# Side-chain changes in a minibinder against a Streptomyces Aha1-like protein

The target is the Activator of Hsp90 ATPase homologue 1/2-like C-terminal domain-containing protein from *Streptomyces*.

Target sequence: MAEQIPPGTSTSHGDTHTVRFVVPLAHPEERVWLALTTPGGLRGWLAEAEVLQARLGGAVTLRWLNTKPATVVSGTVTAWDVERIVEYTVEVHGRMRFHIEPGGPPGSTVLRFTNEFRGTDDLRLDCLAGWHDHFTYLADFLDGRAADWAAWSRERWQDLRDRYEARDFGAT

Starting minibinder, 83 residues: MSPEKLREIIALLRRKAATQSPEQLYWLVGDAALAAGGDDEALARAVFAQISAAVRADPELGRIFASPEFLRSFERYVRRKYR

Backbone model:
Amino acid sequence: MAEQIPPGTSTSHGDTHTVRFVVPLAHPEERVWLALTTPGGLRGWLAEAEVLQARLGGAVTLRWLNTKPATVVSGTVTAWDVERIVEYTVEVHGRMRFHIEPGGPPGSTVLRFTNEFRGTDDLRLDCLAGWHDHFTYLADFLDGRAADWAAWSRERWQDLRDRYEARDFGAT
Amino acid sequence: MSPEKLREIIALLRRKAATQSPEQLYWLVGDAALAAGGDDEALARAVFAQISAAVRADPELGRIFASPEFLRSFERYVRRKYR
């Protein structure tokens, strides 16, 4: 029934954190690619792309719509392999790398995600919860239900963060 | 699970008890137990029992975790993960 985003994981080396997600999506690779690489796609689940030069080395400026005040970050497209790999490297949030692979069922995709950045352990937990929340929106967006950012609520993000904190205590 | 990690879980639950429903608190325990168990269901259940004893003994949390729904919540987690 309800598809849930599998929990992400993280590793840390000093103050450098790597967050990882593996997201099964019941949609073909080309649909997922458009969701990751166009302003209309990104707005539906992640951020307003104020600038997106869709090529390796292109400029990217993202405005997060789920923060108050809205946070704007800039950077570049640091990997670009059509329908397989895109990477955006931006201020604060660091390297955000997406790998698109065919899923098991025909017409499905596995999205492998890595986010590498420097920050506190609190930022790591914030990012685990944030990416989990955004990937839930990605699944909805691909089903035809774009995020309504005016209605975004901190409650789901906070619930996710608490659960990641609890997982930390169990895992160690 | 180490006594230190057990204390940390109790502290988290206490912080959240004023603002979250009992069901949400049960999920936090399930998450910790399943993380500790990994692929080992018996270990997950053992850690759950350990946390359960601690929360039921806690003066602030005991009533919340005395509900039969606590165990039912955990059994749903186990069924979904280990089926």

The site is a helix near the target's C-terminus, together with the short tail after it. Here the target offers acidic D159, D162 and E165, basic R163 and R167, small A166 and G170, and aromatic F169. The binder meets them mainly with its helices 1 and 2.

Every structure and effect described here is computed from a model of the complex, not measured. Each mutant is compared with the current lead, the best design so far, which at first is the starting sequence.

## 1. L28→E

Swapped into the current lead, L28→E impairs predicted binding. The leucine, in binder helix 2, rests against target D162, R163 and A166, whereas the mutant has no reliable bound structure. Glutamate probably suffers from bringing a negative charge into a partly buried position beside target D162.

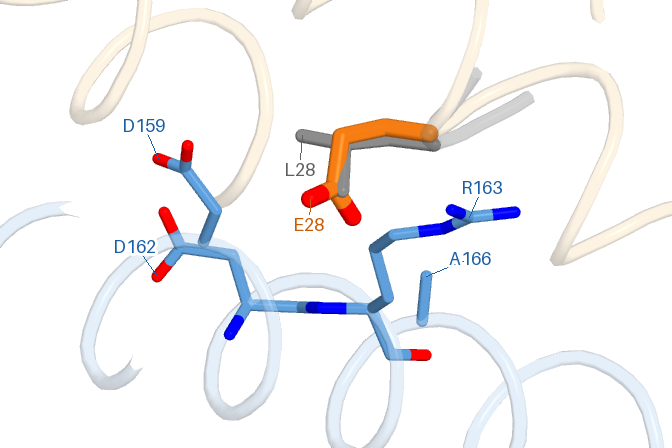
L28→E laid onto the lead's pose near target D159, D162, R163 and A166, with the old side chain gray, the new one orange and target residues blue. Dashes in these pictures mark polar contacts in a single prediction; the text goes by what most predictions agree on, which may be fewer bonds.

## 2. A35→D

For A35→D, the prediction is that binding deteriorates. This helix 2 alanine lies against target R167 and G170. Aspartate might seem a natural partner for the arginine, but the mutant cannot be placed with confidence. A residue facing glycine sits close to the target backbone, where there may be too little room or water for a carboxylate.

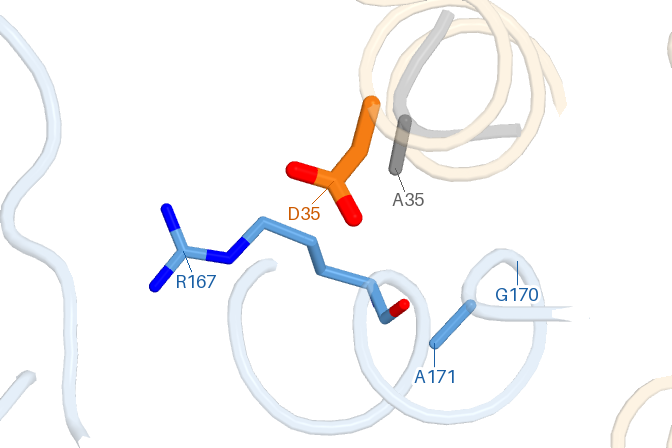
A35→D beside target R167, G170 and A171.

## 3. Y77→Q

Of the current lead and the Y77→Q mutant, the better predicted binder is the mutant. The tyrosine, in helix 5, hydrogen-bonds to target R163. Glutamine only grazes that arginine, and binder A32 also loses its packing against target A166. These losses do not explain the gain. Y77→Q is carried forward.

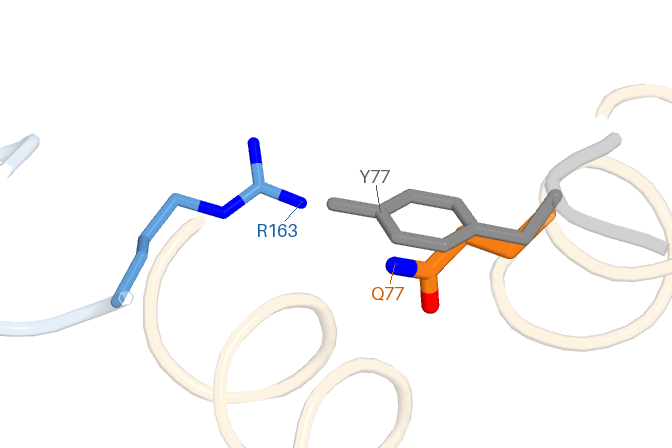
Y77→Q beside target R163.

## 4. L28→F

Introduced into the current lead, L28→F weakens modelled binding. The ring keeps leucine's contacts with target D162 and A166 but trades R163 for E165, and its neighbours rearrange. Binder K5 gains a hydrogen bond to the backbone of target A171, binder K16 a salt bridge to target E165, and binder A32 a contact with target F169.

In exchange, binder L12 and K16 stop packing against target A166 and D162 respectively, and binder R15 loses its salt bridge to target E165. The larger side chain seems to shift the fit, so nonpolar character alone is not enough here. Leucine stays.

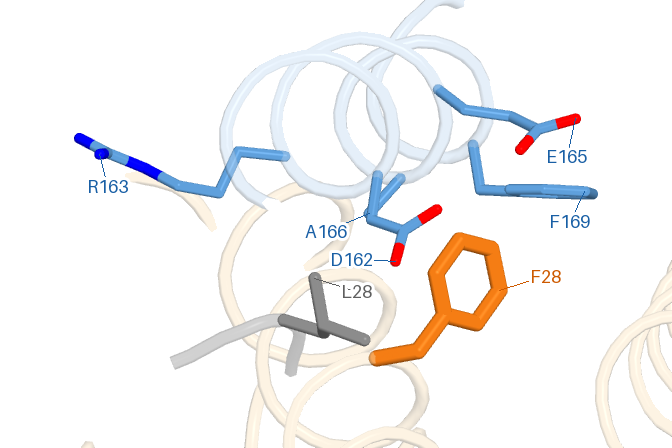
L28→F among target D162, R163, E165, A166 and F169.

## 5. R15→G

The computed result for R15→G is poorer binding. From helix 1, arginine forms a salt bridge with target E165, while glycine makes no consistent target contact. Glycine also tends to destabilize helices, so the cost may come from the missing charge pair, a looser helix or both.

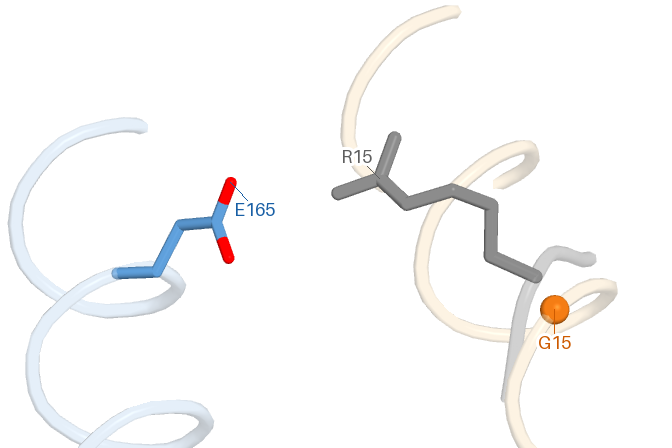
R15→G opposite target E165.

## 6. W27→L

Between the current lead and the W27→L mutant, the prediction favors the mutant. Both side chains reach from helix 2 to pack against target R163. With leucine, binder Q24 gains packing against target D159, while binder Q20 loses a hydrogen bond to target D162. The smaller residue may let the helix settle more comfortably while still covering the arginine's hydrocarbon stem. W27→L joins Y77→Q in the lead.

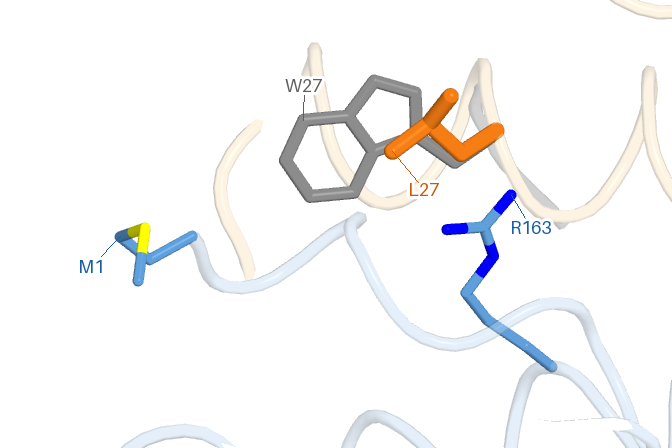
W27→L with target R163 and M1.

## 7. K5→Y

Placed in the current lead, K5→Y severely impairs predicted binding. This lysine, early in helix 1, lies against target F169 and T172. Tyrosine could in principle stack with the phenylalanine, yet no dependable complex emerges. A slender, flexible, positively charged side chain may suit the end of the target helix better than a rigid ring.

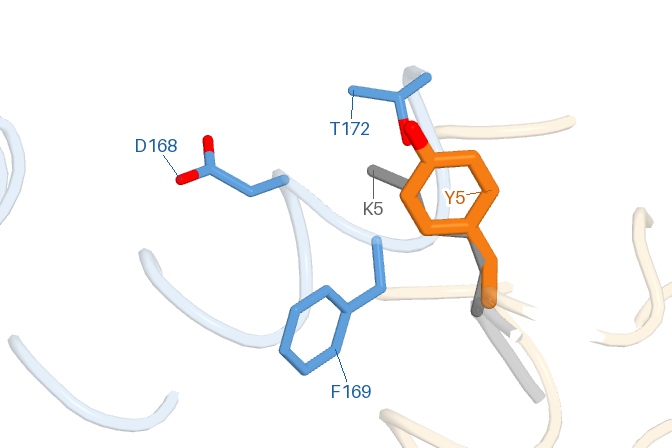
K5→Y near target D168, F169 and T172.

## 8. E8→I

With E8→I, modelled binding deteriorates sharply. Although charged, this helix 1 glutamate packs against target F169, and replacing it leaves the binder's position uncertain. Isoleucine branches at its β-carbon, close to the backbone, and may be unable to lie along the ring as an unbranched stem can.

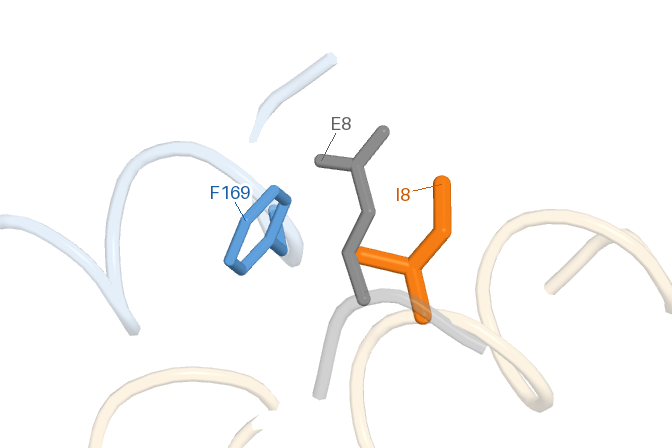
E8→I beside target F169.

## 9. A32→Q

Of the current lead and the A32→Q mutant, the lead is by far the better predicted binder. The alanine, in helix 2, only brushes target A166 and G170, and the mutant yields no trustworthy arrangement. Light contact need not mean spare room: the helices probably pass too closely here to admit a long polar side chain.

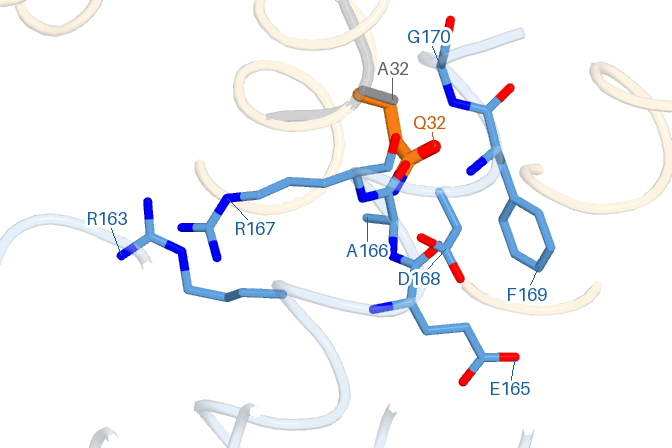
A32→Q laid onto the lead's pose, with target residues including A166, F169 and G170.

## 10. E8→V

Swapped into the current lead, E8→V greatly reduces expected binding. Glutamate's contact with target F169 again gives way to an uncertain complex. Valine shares isoleucine's β-branching, lacks a charge and is a relatively poor helix former. The two mutants cannot separate shape from charge, but both suggest that facing an aromatic ring is not reason enough to make a position hydrophobic.

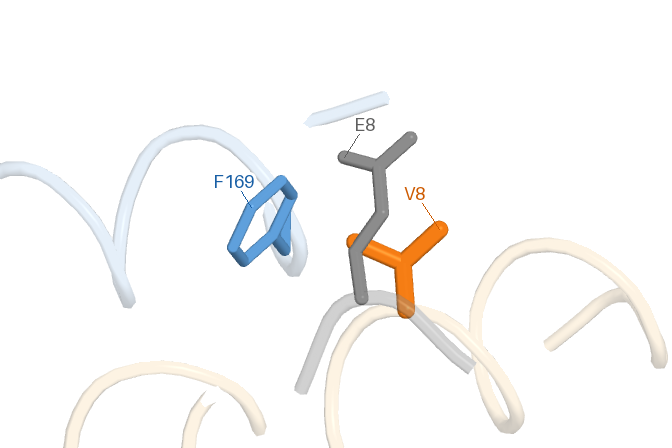
E8→V beside target F169.

## 11. A35→L

For A35→L, the prediction is a steep loss of binding. In the current lead, the alanine fits against target R167, G170 and A171; with leucine, no convincing binding mode appears. Since leucine is uncharged, size is a likely problem shared with the earlier aspartate.

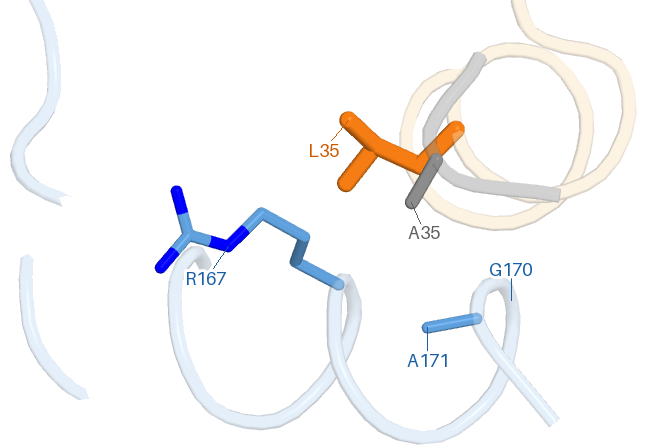
A35→L facing target R167, G170 and A171.

## 12. A35→H

Between the current lead and the A35→H mutant, the prediction strongly favors the lead. Histidine puts a polar ring where a methyl group meets target R167, G170 and A171, and the complex is again poorly defined. Acidic, aliphatic and aromatic replacements all fare worse, which points to a tight space.

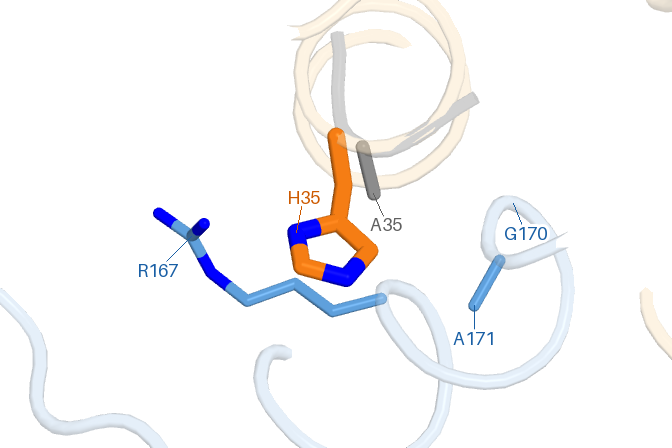
A35→H facing target R167, G170 and A171.

## 13. D31→F

Introduced into the current lead, D31→F drastically weakens computed binding. This helix 2 aspartate packs against target R163 and R167 and forms salt bridges with both. The mutant has no reliable placement. An aromatic ring can stack on arginine, but it cannot balance two neighbouring positive charges, which is probably what the aspartate contributes.

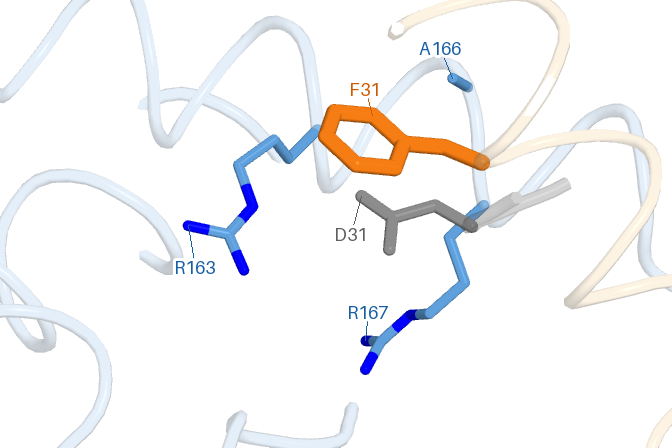
D31→F near target R163, A166 and R167.

## 14. L12→F

With L12→F, predicted binding improves. Leucine, in helix 1, contacts target E165, A166 and F169. Phenylalanine keeps these partners and extends to target D162, while binder K5 gains a hydrogen bond to the backbone of target F169.

The broad ring plausibly covers this face of the target helix more fully. Binder R15 loses its salt bridge to target E165, so that pairing appears dispensable in this setting. L12→F is carried forward.

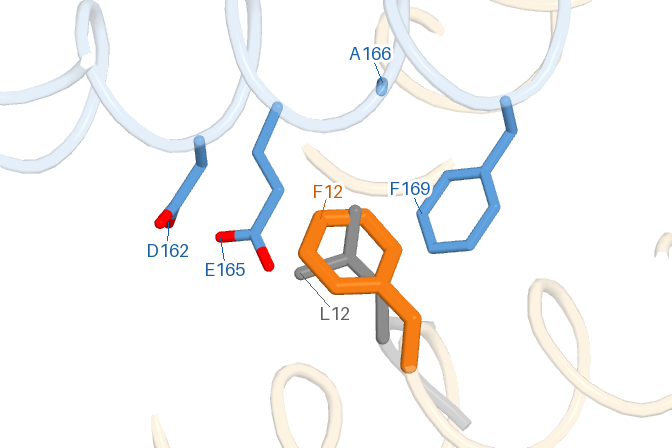
L12→F against target D162, E165, A166 and F169.

## 15. F12→I

Of the current lead and the F12→I mutant, the lead is expected to bind far better. Phenylalanine spans target D162, E165, A166 and F169, whereas the isoleucine mutant cannot be positioned with any certainty. Its shorter, β-branched side chain probably fails to cover a surface that leucine reaches in part and phenylalanine more fully.

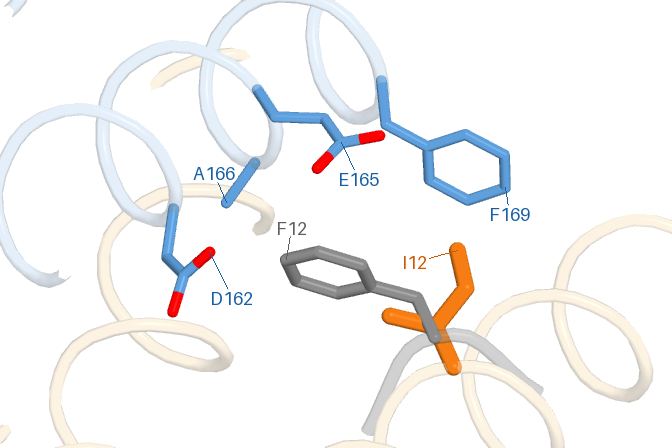
F12→I with target D162, E165, A166 and F169.

## 16. F12→Y

Placed in the current lead, F12→Y impairs modelled binding. Tyrosine still packs against target E165 and F169 and adds a hydrogen bond to the backbone of target D162. However, its packing against target D162 and A166 is lost, as are the hydrogen bonds from binder K5 to the backbone of target F169 and A171. Accommodating the hydroxyl seems to displace the ring, costing more than the new bond returns. Phenylalanine stays.

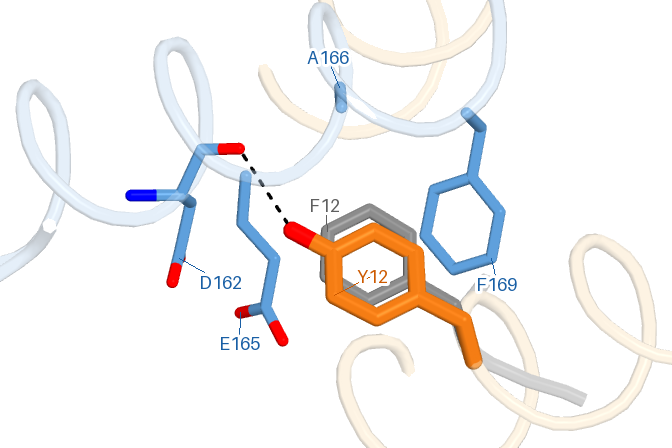
F12→Y with target D162, E165, A166 and F169.

## The final design

The best design of the series combines L12→F, W27→L and Y77→Q. It is predicted to bind far better than the start, and its interface is modelled with confidence.

Final sequence: MSPEKLREIIAFLRRKAATQSPEQLYLLVGDAALAAGGDDEALARAVFAQISAAVRADPELGRIFASPEFLRSFERQVRRKYR

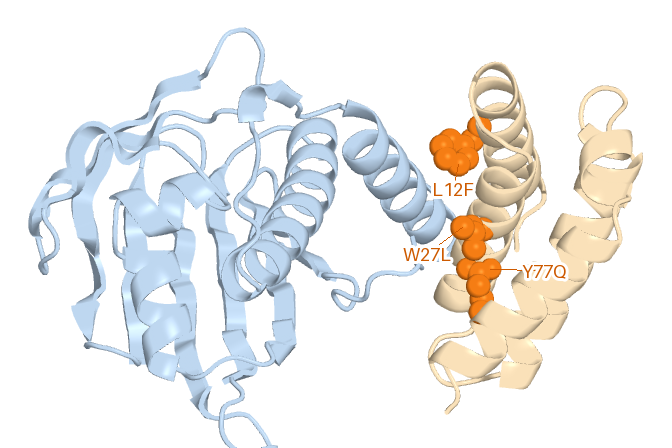
The whole final complex, with the target pale blue, the binder pale orange and the side chains that differ from the start shown as orange spheres.

## What this target wants from a binder

On binder helix 1, the predictions favor phenylalanine at position 12, spread across target D162, E165, A166 and F169. Binder E8 and I9 also flank target F169, binder K5 hydrogen-bonds to the nearby target backbone, and binder K16 pairs with target D162.

On binder helix 2, they favor medium-sized leucines at 27 and 28, an aspartate at 31 facing target R163 and R167, and small alanines at 32 and 35 near target G170. Binder Q24 and A36 extend the contact to target D159 and G170, although, like binder I9 and K16, they are not varied here. At binder position 77, glutamine is preferred to tyrosine for reasons the contacts leave open.

The predictions argue against rings at binder positions 5, 28 and 31, β-branched residues at 8 and 12, a ring hydroxyl at 12, glycine at 15, an acid at 28, and side chains larger than alanine at 32 and 35.